# A nanobody against a helical face of a Nocardia DUF4254 protein

A methionine stood out from one helix of the target, a DUF4254 domain-containing protein from Nocardia. In the starting model, side chains from the nanobody's CDR1, CDR2 and framework gathered around it, while CDR3 lay against a nearby target tryptophan. All structures and outcomes here were computed, and none was checked by experiment.

Target sequence: MLVQRARPRKPSESSALPSPSALLCALGGQHVQGPVSRWARELTELHRQRREQARDLAELERRRAELVDRIDTWATLQLPSAAPGVRLHDVSLGVMIDRMAAVAEEAFHLLMNDDPGGERMHAAWTRLAELEISYTDLVRAVGDGRRRLPPKRVGPLPAPGTE

Starting nanobody (VHH, 121 residues): QVQLVESGGALVQPGGSLRLSCAASGFTSGLTVQRWYRQAPGKEREWVAGIIGRGGSTSYEDSVEGRFTISRDDARNTVYLQMNSLKPEDTAVYYCAAIVIKSVRDLSEYWGQGTQVTVSS

Modelled complex:
């Protein structure tokens, strides 16, 4: 009698945020497991299309807003609830990853094309490093129950390059 | 230890085609940005093309766009430069370079030894 093949009933989905190194790979265009990594990669692609002066900026902004909202919904549903009174982070996870995607797209474009020692490259890489540190600290604080994330962004998404 | 080895350089006639290979040996982990450079006699080394990640974005210097194609074979850990419609001004030593990004603060740059391309009647 052949052993009956078990059908996947549900994907086992980790409720952990991607590691900083996994997120960096996703932002660089690699296919990394997990929905947050996939949405981060898609956000980087939207920022690339915006830099290349795509004709339909309104559509790009709608898709960007949708991806940010998907990340925030994932965080609300999948991450552990923190106790009442725990400090609320000042931006949503989706807004933070969108900022990282914008800066990463510029930094990788500069790194790929020409002299990586230029002033624009150093500035872009420095901003990316600052955001990676912030993401790393947030992941630890959320995992330790010392910080909670806003469930949704507040207001319209900032333009790339705003803090 | 990452090493990059270029191959495929040759003497070709104008209008011909050539494919250069850059094989990486040693282990690389993380995100990789790979680039081709060239250096003609008496000139400074210039960037030609770049590619980031698996199936990632490509970019080209203006004078080669439409004629050269950079690509990556992930299974062989090899980057290619397909050069079509070659001109005498494409004559140069071609270098493969890679930047391996393990984290935003851990980048390593590697260079190959170069391969000669000569376009001449």
């Amino acid at each position: 009698m052949l052993v009956q093949r078990a059908r996947p009933r549900k994907p086992s989905e980790s409720s952990a945020l991607p590691s900083p190194s996994a997120l960096l790979c996703a932002l660089g265009g690699q296919h990394v497991q997990g929905p947050v990594s996939r949405w981060a990669r898609e956000l980087t692609e939207l920022h690339r299309q915006r830099r290349e002066q795509a004709r339909d900026l309104a559509e790009l902004e709608r898709r960007r807003a949708e991806l940010v909202d998907r990340i925030d919904t994932w965080a609300t549903l999948q991450l552990p609830s923190a106790a009442p009174g725990v400090r609320l982070h000042d931006v949503s996870l989706g807004v933070m990853i969108d900022r990282m995607a914008a800066v990463a797209e510029e930094a990788f474009h500069l790194l790929m094309n020409d002299d990586p020692g230029g002033e624009r490259m150093h500035a872009a890489w420095t901003r990316l490093a600052e955001l990676e540190i912030s993401y790393t600290d947030l992941v630890r604080a959320v995992g330790d129950g010392r910080r909670r994330l806003p469930p949704k962004r507040v207001g319209p998404l900032p333009a790339p390059g705003t803090e | 230890q990452v090493q990059l080895v270029e191959s495929g350089g040759a003497l070709v006639q104008p209008g011909g085609s050539l494919r250069l290979s850059c094989a990486a040996s040693g282990f690389t982990s993380g995100l990789t940005v790979q680039r081709w450079y060239r250096q003609a006699p008496g000139k400074e080394r210039e960037w030609v093309a770049g590619i980031i990640g698996r199936g990632g974005s490509t970019s080209y210097e203006d004078s080669v766009e439409g004629r050269f194609t950079i690509s990556r074979d992930d299974a062989r850990n090899t980057v290619y430069l397909q050069m079509n419609s070659l001109k005498p001004e494409d004559t140069a030593v071609y270098y493969c370079a890679a930047i391996v990004i393990k984290s935003v603060r851990d980048l390593s740059e590697y260079w190959g030894q170069g391969t000669q391309v000569t376009v001449s009647s």

Numbering runs sequentially along each chain and follows no antibody scheme, which makes those two target residues M112 and W125. Each candidate was made from the working design, the best design up to that point, and compared with it. All mutations were in the binder.

## The helical face around M112 and W125

The first candidate combined V33A in CDR1 with G55D in CDR2, and its complex with the target was predicted to form far less readily. V33 had rested on target L111 and M112, whereas G55 had made no consistent contact. The mutant could not be placed reliably on the target, so there were no new contacts to interpret. Alanine may have left a hydrophobic gap, or aspartate may have strained a turn that needed glycine. Neither mutation was kept.

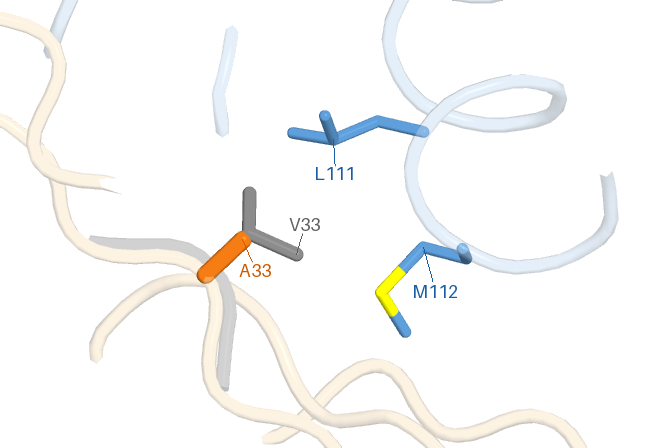
Binder V33A beside target L111 and M112, with the old side chain in gray, the new one in orange and target residues in blue. Dashes in these pictures mark polar contacts in a single prediction; some don't hold up in repeat predictions, and the text doesn't count them.

With V104A in CDR3, the binder was predicted to hold the target far more tightly. Valine had touched target L24, W125, L128, A129 and E132, with a backbone hydrogen bond to W125. Alanine gave up L24 but kept the rest, and its backbone bonded to E132 instead. Binder I101 also reached target L111, and binder R105 reached target A129. The smaller side chain probably let the loop settle better against the helix. This candidate became the working design.

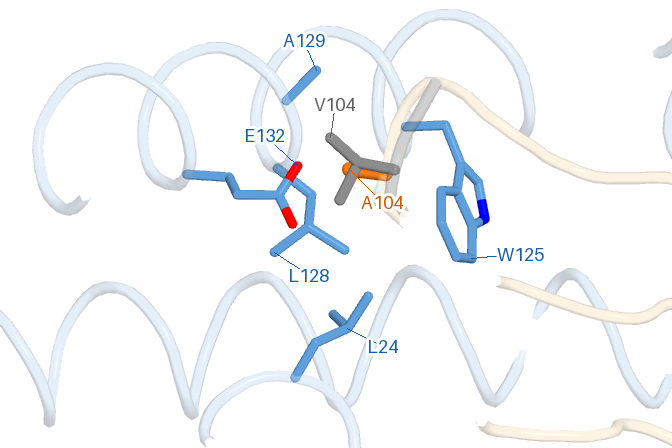
Binder V104A among target L24, W125, L128, A129 and E132.

Between the working design and its R35K variant in CDR1, the better predicted binder was the variant. Both arginine and lysine lay against target M112 and hydrogen-bonded to the backbone of target L111. Lysine added a salt bridge to target D114, which plausibly outweighed the loss of packing between binder A104 and target E132. The charge was unchanged, so its placement seemed to be what mattered. R35K was carried forward with V104A.

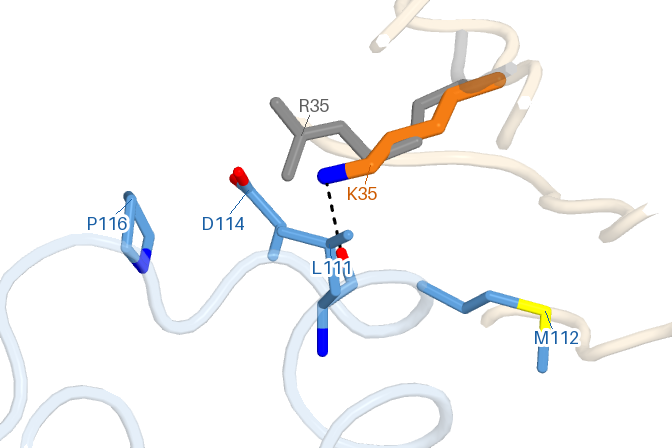
Binder R35K near target L111, M112, D114 and P116.

## The CDR2 edge and the target loop around Q30

After S57R in CDR2, the computed affinity was about the same. Serine had hydrogen-bonded to target R48, and arginine lay against that residue instead, bringing like charges together. Elsewhere, binder I101, A104 and R105 gained contacts with target F108, E132 and I133, respectively. The extra packing may have offset the repulsion and the lost bond. The working design kept S57.

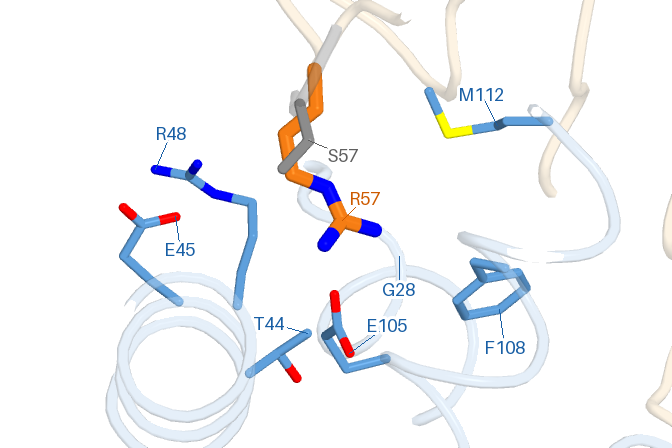
Binder S57R with target R48 and surrounding residues, including T44, E45, F108 and M112.

The next candidate paired G30L in CDR1 with R54D in CDR2 and was predicted to bind more strongly than the working design. Position 30 stayed peripheral, as glycine had grazed target C25 and Q30 and leucine grazed only Q30. R54 had only brushed target G29, Q30 and R41, but aspartate settled against Q30 and hydrogen-bonded to both the backbone and side chain of target H31. Binder L31 gained contact with target L24 and a backbone hydrogen bond to Q30, and binder I101 met target F108.

A short hydrogen-bond acceptor appeared to suit this polar loop, although neither mutation was tested alone and the credit could not be divided. Both entered the working design.

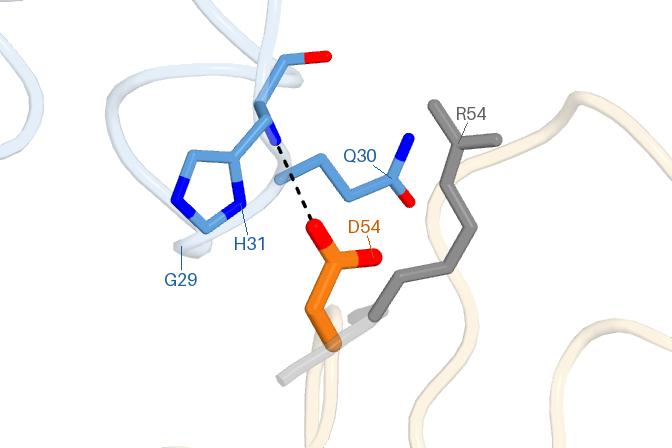
Binder R54D beside target G29, Q30 and H31.

When the binder took L31K in CDR1, the complex was expected to form less readily. Leucine had nestled among target L24, C25, G28, Q30 and F108, with its backbone bonded to Q30. Lysine retained only the packing against C25 and Q30, and binder framework residue Y37 lost its hydrogen bond and packing with target D114. A charged tip was probably a poor match for the nonpolar surface of L24 and F108. Leucine stayed.

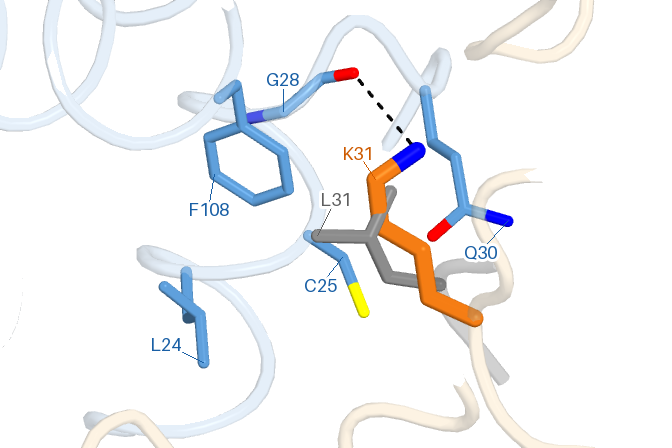
Binder L31K among target L24, C25, G28, Q30 and F108.

With L31N and the CDR2 mutation T58I together, the modelled binder appeared to bind less tightly. Of leucine's partners, asparagine kept only target C25. T58 had lacked a stable contact, and isoleucine merely skimmed target M112. Binder V33 gained target F108, while binder D54 lost its packing against target Q30. The result agreed with a need for a hydrophobic residue at position 31, though T58I could have contributed. Both were dropped.

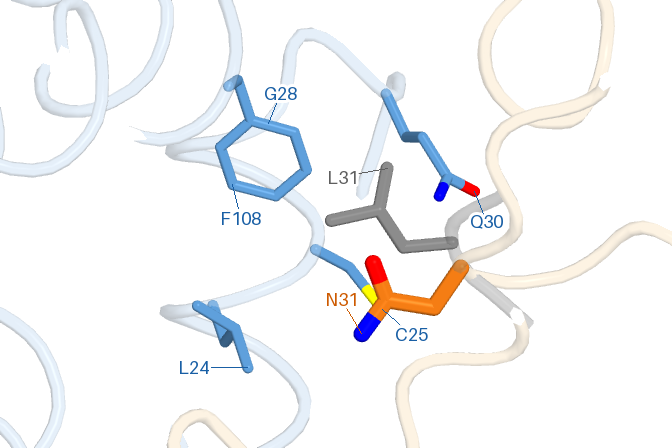
Binder L31N with target L24, C25, G28, Q30 and F108.

## CDR3 and CDR2 along the helices

Of the working design and its S103K variant in CDR3, neither was clearly the better predicted binder. Serine and lysine alike made only glancing contact with target L24 and E132. No salt bridge to E132 appeared, and binder A104 lost its packing against that glutamate. Simply placing an opposite charge nearby seemed to offer little, and S103 remained.

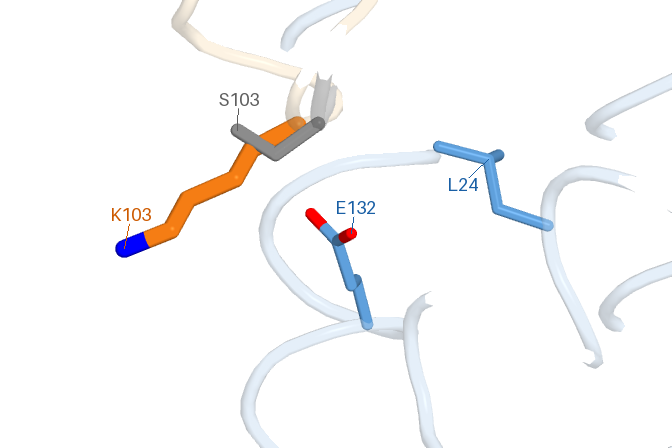
Binder S103K near target L24 and E132.

After S59E in CDR2, the predicted affinity was essentially unchanged. Serine's hydrogen bond to target N113 gave way to a salt bridge with target R51, a hydrogen bond to target H109, and packing against H109 and M112. The glutamate also came close to target E52. That repulsion, along with the cost of stripping water from a carboxylate, may have cancelled the gains. The mutation was not adopted.

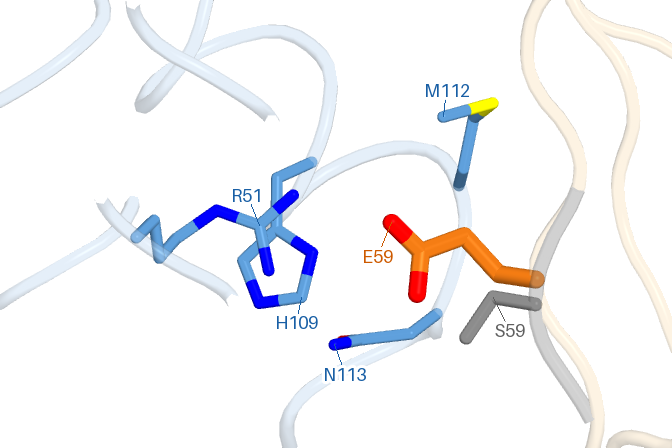
Binder S59E among target R51, H109, M112 and N113.

The candidate carrying I101T in CDR3 was predicted to bind far more weakly than the working design. Isoleucine had spanned target F108 and W125, whereas threonine left both and only grazed target L24. Binder L31 lost its backbone bond to target Q30, and binder A104 and L107 lost their packing against target E132 and L111, respectively. New contacts from binder V33 to target F108 and binder D54 to target H31 did not compensate. A hydrophobic bridge between the aromatic rings probably steadied much of the interface, and I101 was retained.

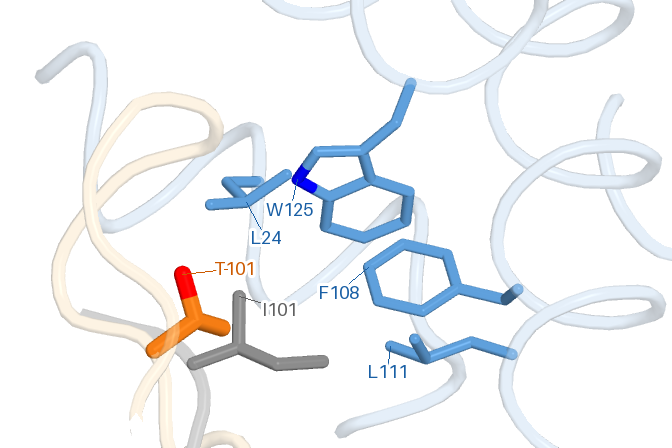
Binder I101T with target L24, F108, L111 and W125.

When CDR2 received both G50F and I52M, the complex was predicted to form far less readily. G50 had scarcely reached target M112, while phenylalanine pressed against M112, N113 and D114. Methionine kept isoleucine's partners, target F108 and M112. Although binder S57 gained contact with M112, binder V33 lost it, and the hydrogen bonds from binder K35 to target L111 and binder L31 to target Q30 disappeared. The added bulk may have pushed M112 out of its seat, but the roles of the two mutations could not be separated. Neither was kept.

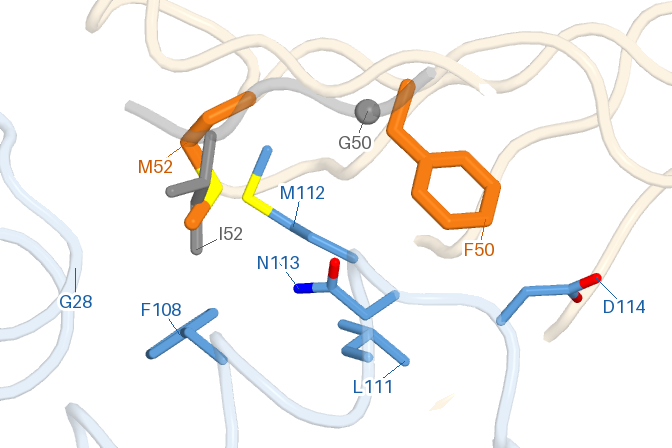
Binder G50F and I52M around target F108, L111, M112, N113 and D114.

With I99V in CDR3, the binder was predicted to hold the target about as tightly. Both side chains rested on target L111, which suggested that isoleucine's extra carbon was dispensable as long as a branched hydrophobic group remained. The working design kept I99.

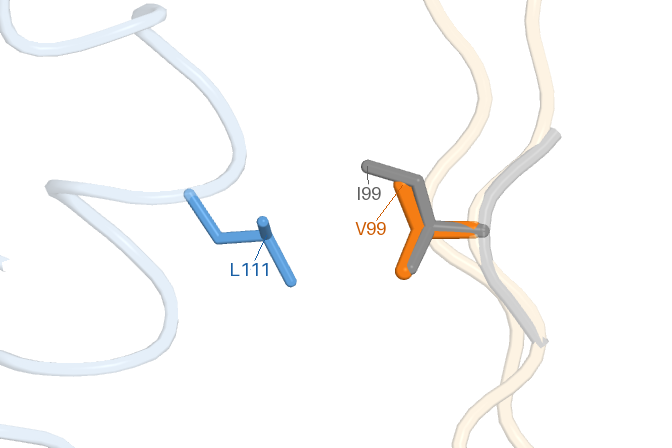
Binder I99V beside target L111.

## The patch from F108 to M112 and its margins

Between the working design and a variant with L31I in CDR1 and I52F in CDR2, the better predicted binder was the working design. Isoleucine at 31 held on to target L24, C25 and F108 but lost G28 and Q30, including the backbone bond. Phenylalanine at 52 kept target F108 and M112 and extended to G28. Binder S59 gained target M112, and binder Y37 lost its packing against target D114. Both replacements were hydrophobic, so shape was the likelier problem, at either position or both. The pair was set aside.

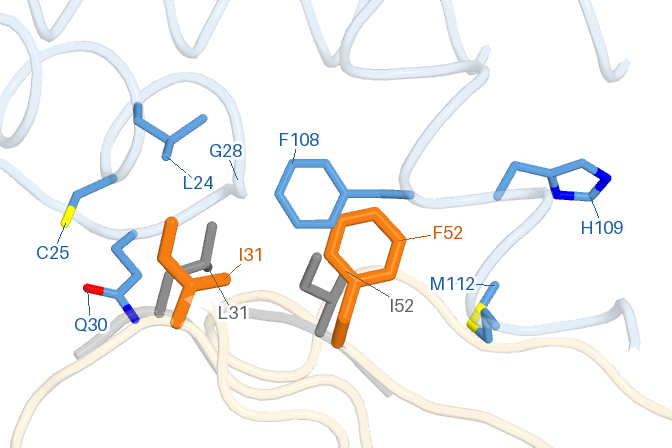
Binder L31I and I52F among target residues including L24, C25, G28, Q30, F108 and M112.

After L107K in CDR3, the modelled affinity stayed about level. Leucine had touched target L111 and W125, and lysine kept only W125. Its aliphatic stem could plausibly cover the tryptophan while the charge stayed in water, a tolerance not seen with the same substitution at position 31. L107 remained in the working design.

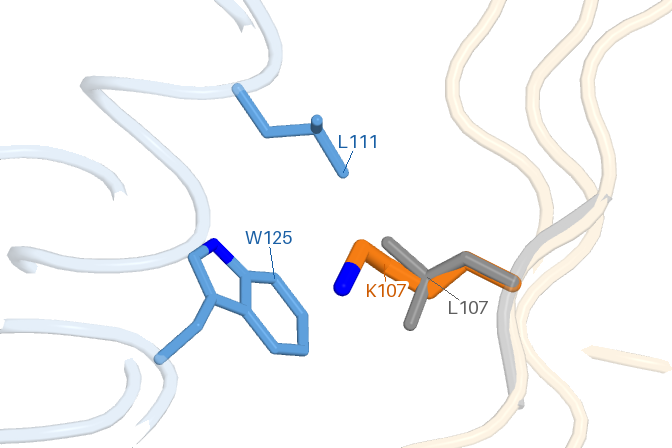
Binder L107K near target L111 and W125.

The candidate combining V33S in CDR1 with G50R in CDR2 was predicted to bind far more weakly than the working design. Serine only brushed target L111 and M112, where valine had packed against both, and arginine now leaned on M112. In the binder framework, Y37 lost its hold on target D114, and W47 lost its hydrogen bond to the M112 backbone. Lost hydrophobic contact, crowding, or both could have been responsible. Neither mutation was carried forward.

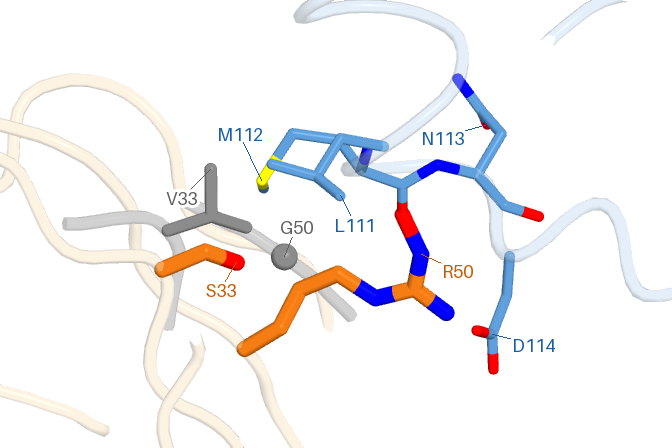
Binder V33S and G50R beside target L111, M112, N113 and D114.

When the binder took G56E in CDR2, the complex was expected to form about as readily. Glycine had been at the fringe of target R48, and glutamate formed a salt bridge with target R41. An ion pair at the edge of an interface competes with water, which may explain why it brought no clear benefit. G56 stayed.

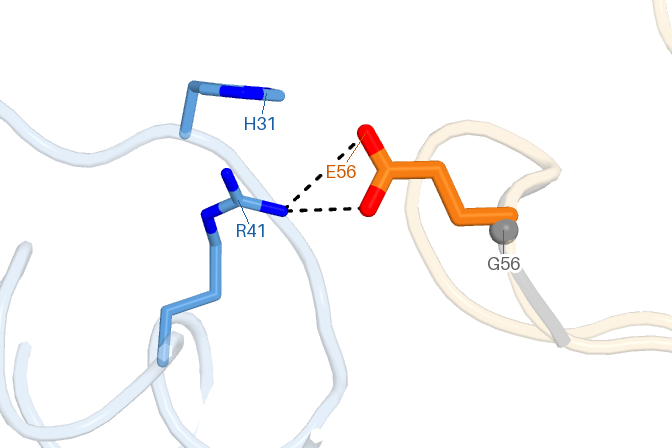
Binder G56E near target H31 and R41.

## The whole interface

The best design overall carried G30L, R35K, R54D and V104A. It was predicted to bind far better than the starting nanobody, and its interface was modelled with confidence.

Final sequence: QVQLVESGGALVQPGGSLRLSCAASGFTSLLTVQKWYRQAPGKEREWVAGIIGDGGSTSYEDSVEGRFTISRDDARNTVYLQMNSLKPEDTAVYYCAAIVIKSARDLSEYWGQGTQVTVSS

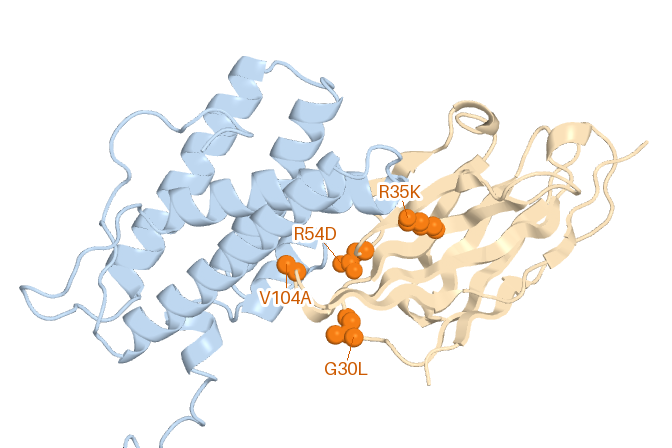
The final complex, with the target in pale blue, the binder in pale orange and side chains that differ from the start as orange spheres.

The predictions favored a closely fitted hydrophobic surface over target F108, L111, M112 and W125. On the binder, the clearest needs were isoleucine at 101, bridging the aromatic residues, and leucine at 31, reaching target L24 and F108. Binder V33, I52, I99 and L107 completed that surface, with valine tolerated at 99 and lysine at 107. At binder position 104, against the helix bearing W125, the small alanine was strongly preferred to valine.

Around this core, the predictions favored well-placed polar groups. Lysine did better than arginine at binder position 35, where it bonded to the backbone of target L111, although its salt bridge to D114 was absent from the final model. Binder D54, introduced together with L30, bonded to target H31. Binder Y37, W47 and S59 bonded to target D114, the M112 backbone and N113, respectively.

The predictions argued against polar or charged replacements for binder L31 and against threonine at 101. Smaller residues at 33, bulky ones in place of G50 and replacements for I52 also fared poorly, though each was seen only alongside another mutation. New charges at binder positions 56, 57, 59 and 103 left the predicted affinity about where it was, even when they formed a salt bridge, so the fit of the hydrophobic core deserved priority over added charge at its edge.